# Mutating a helical minibinder against a DUF4398 domain-containing protein

The surface this binder covers is mostly helical, with hydrophobic patches bordered by charged side chains and a stretch of loop. It belongs to a DUF4398 domain-containing protein from a Verrucomicrobiota bacterium, and the binder is an 80-residue, three-helix miniprotein.

Target sequence: MRTTKTTRATVICMVLSGCVALTACKRASDEPRLETKNPKVAASQLEQAFASAPSDVAEQAKAAAQAMQAGEYERAITSLEAVRGQENLTLEQGMAVHSSVVSMEAKLIQAIQAGDPNAKRAYELLKALKRN

Starting binder: DIDELFYRLNKLMQKVSQSGGNAELQQFLRQQYEEILEIEERAEEAEEEGNEERREIILELLRSRLENLIDFLENYLKKS

Backbone model:
């Protein structure tokens, strides 16, 4: 039952039409700036987005970035949820947190498919934290 | 379930587009939505291969991505 392909493509065109460029103006460098697949790159972007945040929030973001760079799945997930729960994040900070979570999920899925039981446990933690 | 999440996401994205946009936000949303569609395609491929275990993992990822983006947009619109 895949009747939604045309509808979803239409939504992209309608929602993102303000970003439509002429074919001649299309650039390969229009790739997204925020990383969604490599936690190490996403961690650097997270720290940059929080560089001017209040010191307690900036320290939480730094802890999350350090865990992401170290590949410490459970610590990274817990730290990212703490940062995401902060109120009054700027748009840039919110986008960076979202991208960091997404990059960790991508890494976890790859590791689960490779048979890493630590990644499976961390993914179950992520699902449990989201349910709360 | 997945179809309902897409419906909710599509409505939120339309609302953001109508309210006038930050170009950076629009680029971010385009990237996120395109990646979601790629994940859905991976799930369809797993189904065609008969690999139910991989299909279920991909569908969980798809659901998580949809929920995460919905939550992001709801928070954004609440502040707006």
């Amino acid at each position: 039952m895949r009747t939604t392909k045309t509808t979803r493509a239409t939504v992209i065109c309608m929602v993102l039409s303000g970003c439509v460029a002429l074919t001649a103006c299309k650039r390969a460098s229009d790739e997204p700036r925020l990383e969604t697949k490599n936690p190490k790159v996403a961690a650097s972007q997270l720290e940059q987005a929080f560089a001017s945040a209040p010191s307690d929030v900036a320290e939480q973001a730094k802890a999350a970035a350090q865990a992401m760079q170290a590949g410490e799945y459970e610590r990274a997930i817990t730290s990212l949820e703490a940062v995401r729960g902060q109120e009054n994040l700027t748009l840039e900070q919110g986008m960076a947190v979202h991208s960091s979570v997404v990059s960790m999920e991508a890494k976890l899925i790859q590791a689960i498919q490779a048979g890493d039981p630590n990644a499976k446990r961390a993914y179950e933690l992520l699902k449990a934290l989201k349910r709360n | 379930d997945i179809d309902e999440l897409f419906y909710r996401l599509n409505k939120l994205m339309q609302k953001v587009s109508q309210s006038g946009g930050n170009a950076e936000l629009q680029q971010f949303l385009r990237q996120q939505y395109e990646e979601i569609l790629e994940i859905e395609e991976r799930a369809e491929e797993a189904e065609e291969e008969g690999n139910e275990e991989r299909r279920e993992i991909i569908l969980e990822l798809l659901r998580s991505r949809l929920e995460n983006l919905i939550d992001f947009l709801e928070n954004y619109l609440k502040k707006s």

All structures and binding effects here are a model's predictions, presumably sensible but never measured. Each design is built on and compared with the template, meaning the best binder so far, and its mutations carry forward only if it replaces that template.

## Gln32Met

Gln32Met leaves predicted affinity about level. In binder helix 2, glutamine hydrogen-bonds to and rests against target His98. Methionine gives up the bond but touches both His98 and target Thr36, which may be an even trade.

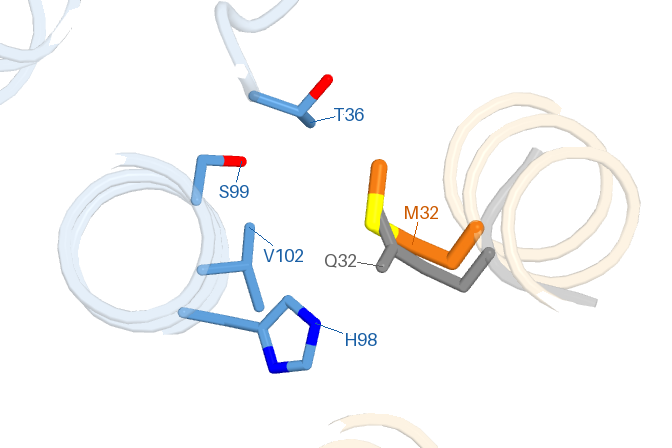
Gln32Met, with the old side chain in gray, the new one in orange, and target Thr36, His98, Ser99 and Val102 in blue. Each close-up shows one of several predicted models, with close polar atoms joined by dashes; a bond that most other predictions lack is treated as absent in the text.

## Phe28Thr

With Phe28Thr, the modelled interface deteriorates sharply. This helix 2 ring lies against target Leu34, Met95 and His98, whereas threonine reaches only Met95. The binder shifts, and helix 1 loses contacts with target Val11 and Val15. A large side chain here probably helps seat the whole binder.

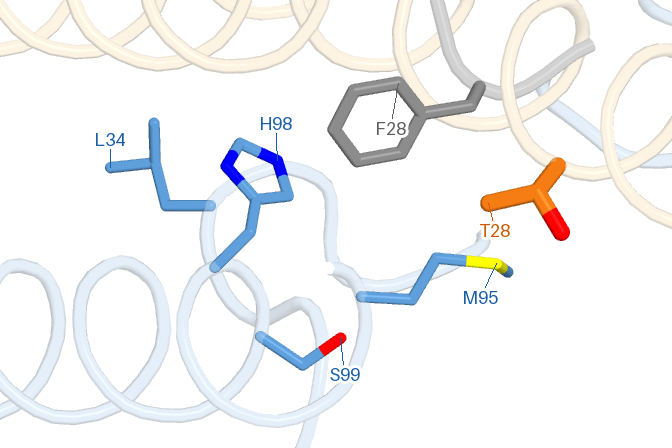
Phe28Thr beside target Leu34, Met95, His98 and Ser99.

## Phe6Asp

Phe6Asp is predicted to bind worse. In helix 1, packing against target Arg8 gives way to a salt bridge with it. The binder also moves, its Asp3 loses its own bridge to Arg8, and its Ser17 leaves target Val15. The new charge pair apparently cannot replace the ring.

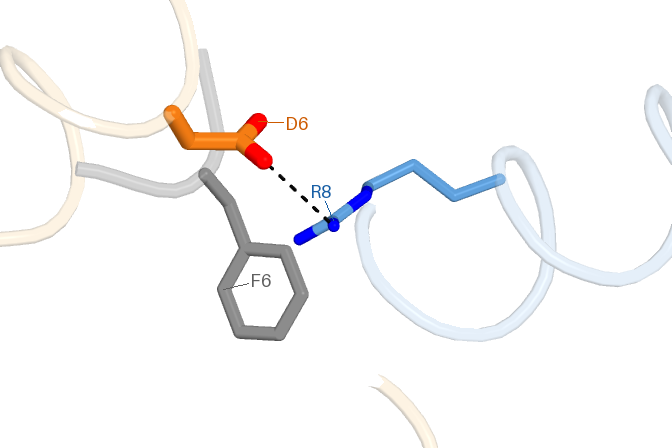
Phe6Asp next to target Arg8.

## Glu44His

The predicted effect of Glu44His is neutral. The helix 2 glutamate leans on target Lys5 and forms a salt bridge with it, while histidine only grazes it. That bridge therefore looks dispensable.

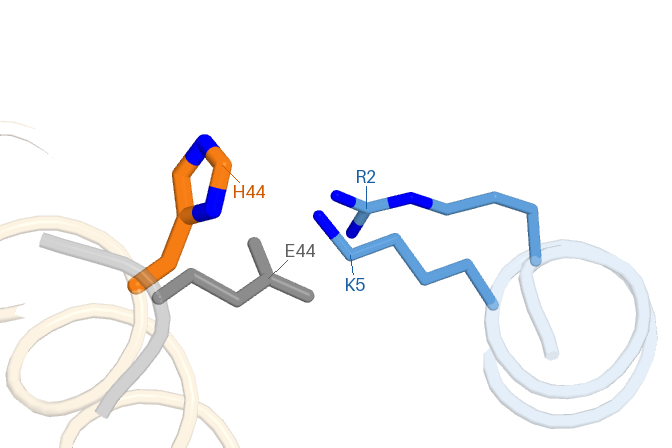
Glu44His with target Arg2 and Lys5.

## Ser17Asp, Gln26Leu, Arg65His and Glu67Asp

Predicted affinity falls with these four mutations. Asp17 in helix 1 loses serine's hydrogen bond to the backbone of target Val15. His65 in helix 3 still touches target Val102, and binder positions 26 and 67 have little contact either way. Binder Glu60 also loses its salt bridge to target Lys127, so there is more than one plausible cause.

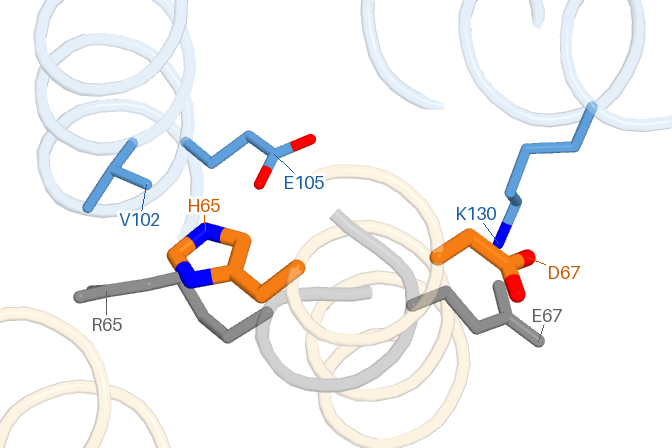
Arg65His and Glu67Asp near target Val102, Glu105 and Lys130.

## Tyr76Leu

Tyr76Leu is predicted to bind about as well as the template. Tyrosine, late in helix 3, rests on target Leu91, which the shorter leucine hardly reaches. Full contact there seems optional.

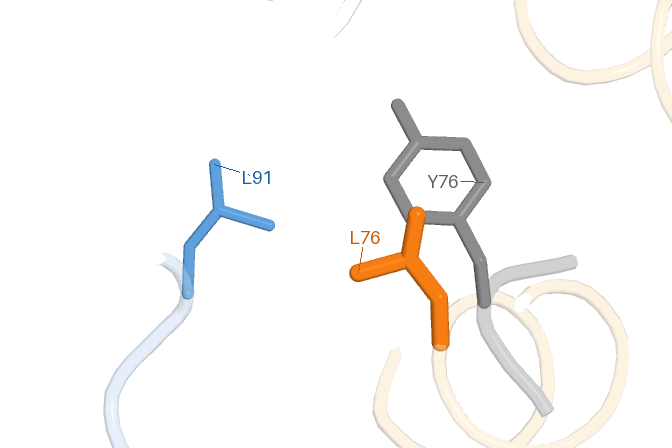
Tyr76Leu beside target Leu91.

## Lys79Tyr

Lys79Tyr makes no real difference to predicted affinity. Lysine at the end of helix 3 hydrogen-bonds to the backbone of target Leu89, and tyrosine finds no lasting partner. Bonds from helix ends are often transient, which could explain the tolerance.

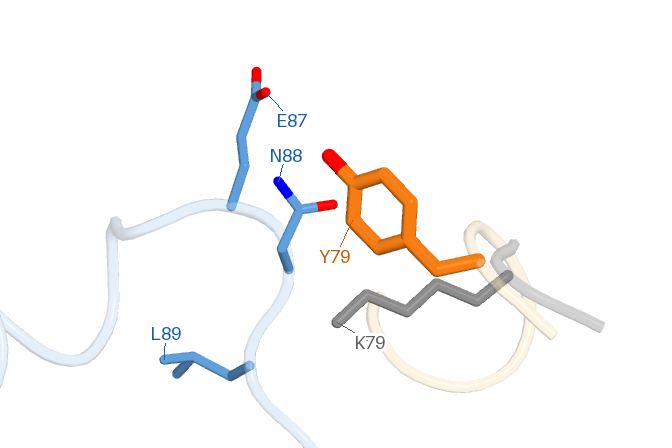
Lys79Tyr near target Glu87, Asn88 and Leu89.

## Leu61His

The modelled interface improves with Leu61His, and this design becomes the template. Leucine in helix 3 contacts target Ile109, and histidine keeps that contact while extending to target Glu105. A flat, polar ring plausibly suits this border between hydrophobic and charged surface. The gain comes even though binder Asn68 loses its hydrogen bond to Glu105.

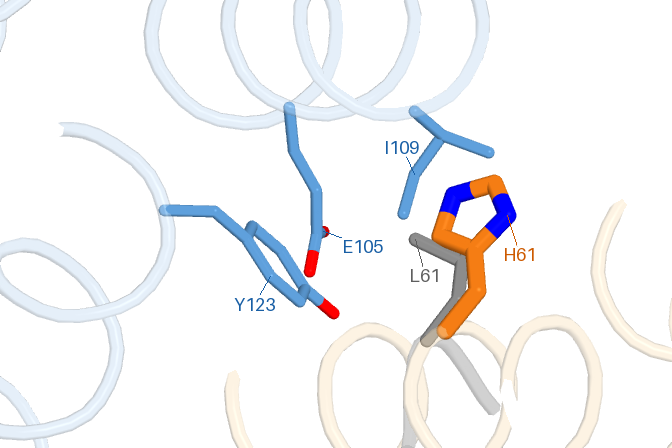
Leu61His with target Glu105, Ile109 and Tyr123.

## Gln32Arg, Leu37Val, Glu60Ala and Ser64Thr

This combination is predicted to destabilize the complex. In helix 2, Arg32 leaves target His98 for Thr36, and Val37 loses leucine's contacts with target Arg8 and Ile12. In helix 3, Ala60 cannot form the salt bridge to target Lys127, and Thr64 bonds to target Glu105 but no longer to Lys130. Every mutation gives something up, so none can be singled out.

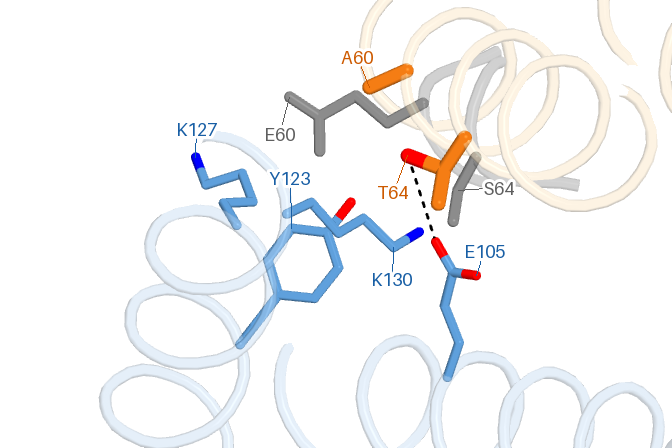
Ser64Thr and Glu60Ala near target Glu105, Tyr123, Lys127 and Lys130.

## Ile2Met, Glu40Asp, Ser64Ala and Arg65Asp

The predicted effect of this set is negative. Asp40 in helix 2 loses the salt bridge to target Arg8, and Ala64 retains only a backbone hydrogen bond to target Lys130. Asp65 swaps contact with target Val102 for a position near the like-charged Glu105. Binder position 2 hardly engages in either form. Lost polar contacts and repulsion may both contribute.

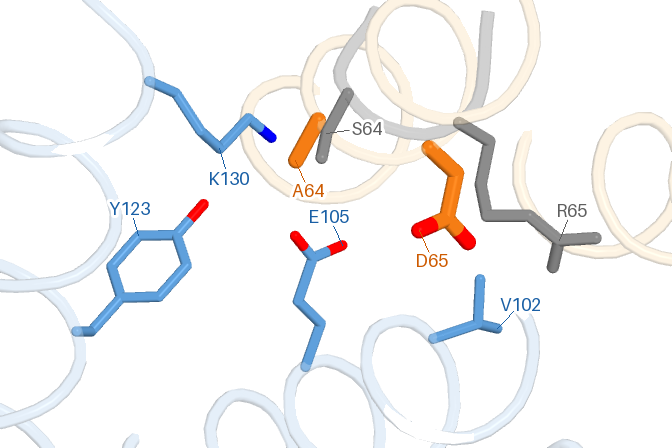
Ser64Ala and Arg65Asp with target Val102, Glu105, Tyr123 and Lys130.

## Phe28Tyr

Predicted affinity holds steady with Phe28Tyr. The ring still covers target Leu34, Met95 and His98, and tyrosine adds hydrogen bonds to His98 and the backbone of target Ser99. Meanwhile binder Gln32 loses its bond to His98 and binder Leu69 its packing there, so gains and losses may cancel.

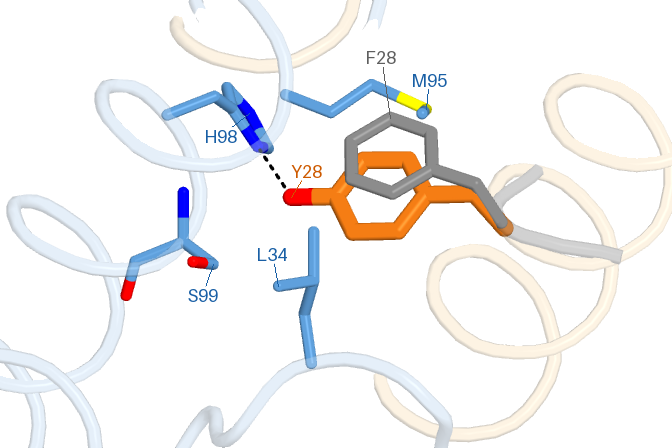
Phe28Tyr among target Leu34, Met95, His98 and Ser99.

## Asp1Ser, Glu35Asp, Ser64Glu and Asn68Asp

Together these mutations are predicted to stabilize the complex, and they join His61 in a new template. In helix 3, Glu64 and Asp68 replace hydrogen bonds to target Lys130 with salt bridges, and they also lie against target Lys127 and Val102, respectively. Both sit near target Glu105, but attraction to the lysine may outweigh that repulsion.

Asp35 in helix 2 keeps the hydrogen bond to target Thr36, binder Glu38 gains a bridge to target Lys37, and binder position 1 stays out of contact. The acidic pair is an appealing explanation, though no mutation is isolated here.

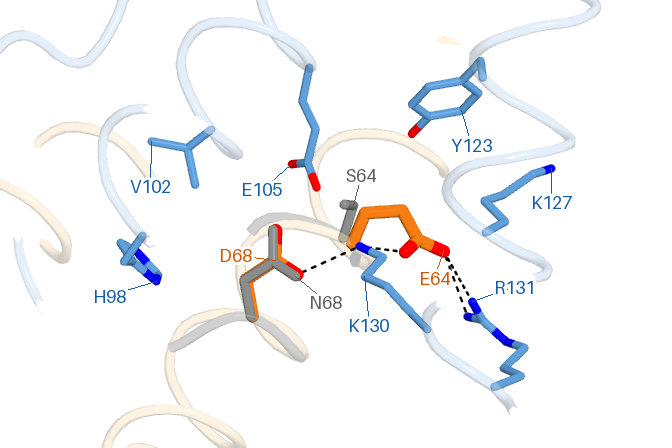
Asn68Asp and Ser64Glu with target Val102, Glu105, Lys127 and Lys130.

## Gln26Asn

Gln26Asn leaves the modelled interface no better or worse. The helix 2 glutamine only brushes target Val15 and Leu16, and asparagine settles against target Cys19. This exchange appears to be peripheral.

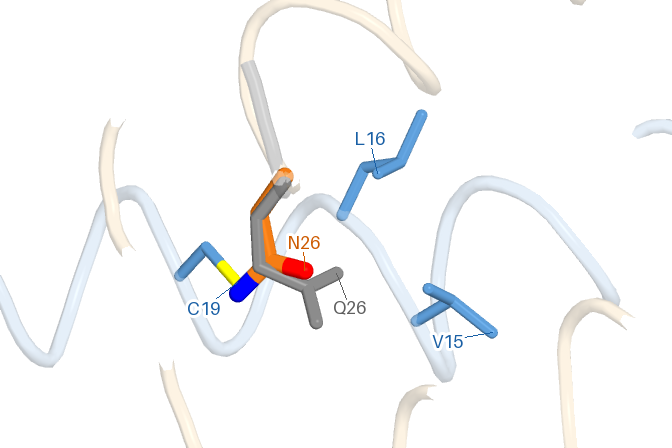
Gln26Asn near target Val15, Leu16 and Cys19.

## Phe28Tyr, Gln31Ala, Glu40His and Glu64His

This design is predicted to bind much like the template. Tyr28 again adds hydrogen bonds around target His98, while Ala31 drops a bond to the backbone of target Leu34 and His40 loses the bridge to target Arg8. His64 trades its salt bridge with target Lys130 for broader packing and a hydrogen bond to target Glu105. The binder shifts, and the changes may offset one another.

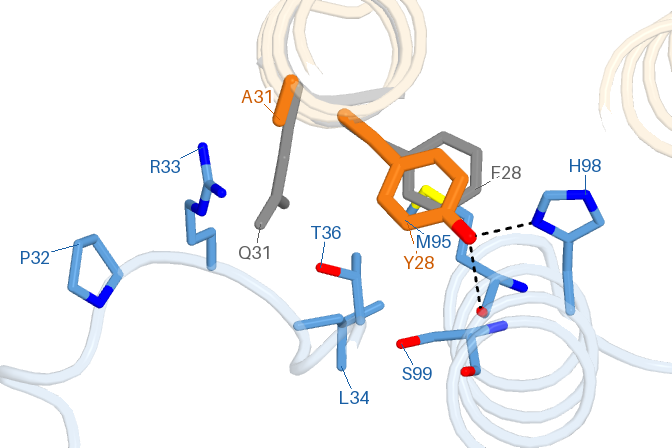
Phe28Tyr and Gln31Ala with target Arg33, Leu34, Met95, His98 and Ser99.

## Glu41Ala

Glu41Ala has essentially no predicted effect. Neither side chain keeps a contact with the target from this helix 2 position, and alanine suits a helix well.

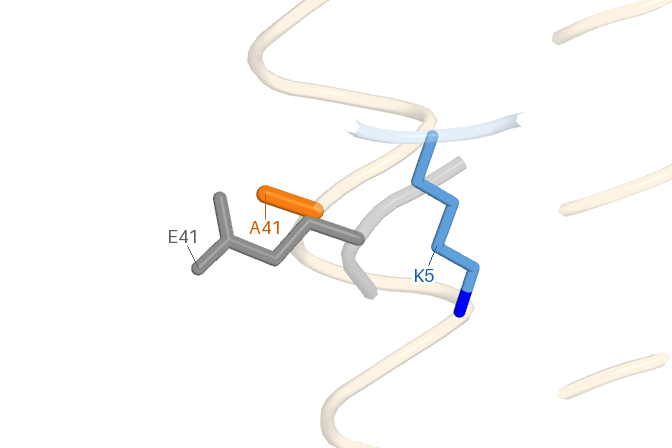
Glu41Ala near target Lys5.

## Glu24Gly, Ile57Leu, Ile58Val and Asp68Met

With these four, predicted affinity neither rises nor falls appreciably. Gly24 in helix 2 loses a salt bridge to target Arg33, and Met68 loses the one to target Lys130. In return, methionine escapes the repulsion from target Glu105 and spreads over target His98, Val101 and Val102. Leu57 in helix 3 extends from target Ile109 to Ile112 and Gln113, while binder position 58 stays marginal. Added packing may compensate for the lost charge pairs.

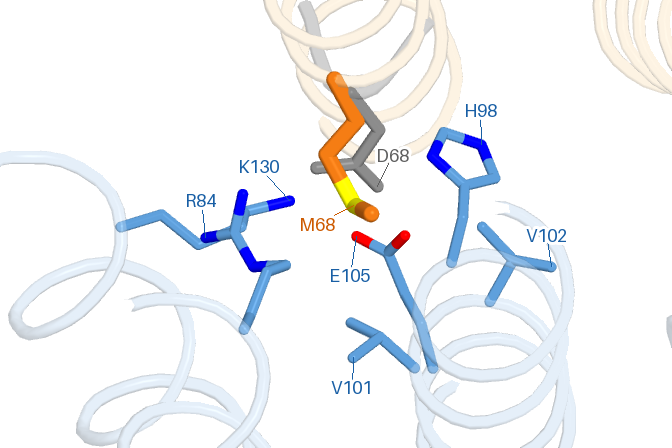
Asp68Met with target His98, Val101, Val102, Glu105 and Lys130.

## Phe28His, Glu60Gln, Glu67Asp and Asp68Tyr

The modelled interface deteriorates with this group. His28 hydrogen-bonds to target His98 but no longer reaches Leu34, and Gln60 loses both target Tyr123 and the bridge to Lys127. Binder position 67 has no steady partner before or after. Tyr68 gives up its charge pair and touches the same residues as Met68 did, which hints that the cost lies at binder positions 28 or 60.

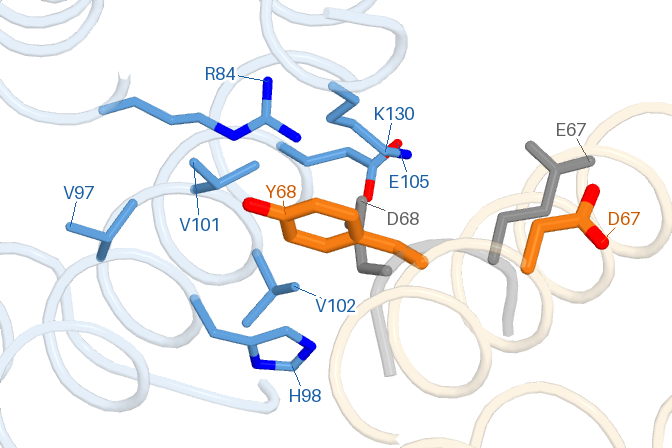
Asp68Tyr and Glu67Asp near target His98, Val101, Val102 and Lys130.

## Arg30Met, Gln32Glu, Asp68Glu and Tyr76Lys

Predicted affinity falls steeply for this design, although the mutated residues keep their main partners. Met30 in helix 2 still touches target Leu16, Glu32 bonds to target His98, Glu68 bridges to target Lys130, and Lys76 rests on target Leu91. Glu68 does leave target Val102, and binder Phe28, Asp35 and Glu60 lose contacts with target Leu34, Thr36 and Tyr123, respectively. These changes do not clearly explain so large a drop.

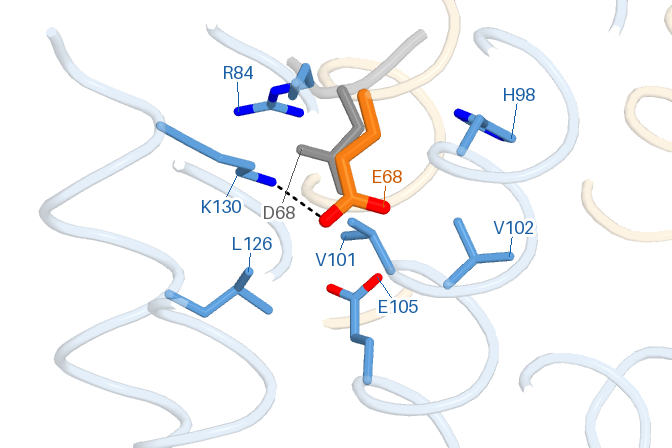
Asp68Glu with target His98, Val102, Glu105 and Lys130.

## The resulting binder

The best design overall carries Asp1Ser, Glu35Asp, Leu61His, Ser64Glu and Asn68Asp. It is predicted to bind far better than the starting binder, and its interface is modelled with confidence.

Final binder: SIDELFYRLNKLMQKVSQSGGNAELQQFLRQQYEDILEIEERAEEAEEEGNEERREIILEHLRERLEDLIDFLENYLKKS

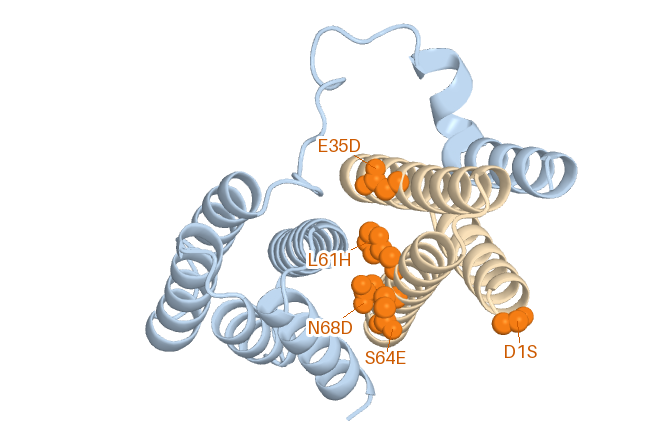
The whole final complex, with the target in pale blue, the binder in pale orange and the mutated side chains as orange spheres.

## What this target wants from a binder

The predictions favor a large aromatic, phenylalanine or tyrosine, at binder position 28, covering target Leu34, Met95 and His98. They also favor phenylalanine over aspartate at binder position 6, against target Arg8, and histidine over leucine at binder position 61, beside target Ile109.

Along helix 3, the favored arrangement is binder Glu60, Glu64 and Asp68 facing target Lys127 and Lys130. That evidence comes from combined mutations, and His64 and Met68 are each tolerated in designs where they add packing. Binder positions 26, 41, 44, 76 and 79 accept their single mutations with little predicted effect, as does position 32 with methionine.

The clearest things to avoid are a small side chain at binder position 28 and trading the Phe6 ring for an acid. More tentatively, avoid losing the Glu60 salt bridge or placing an acid at binder position 65, near target Glu105. An extra hydrogen bond or salt bridge does not by itself raise predicted affinity, so check what it displaces.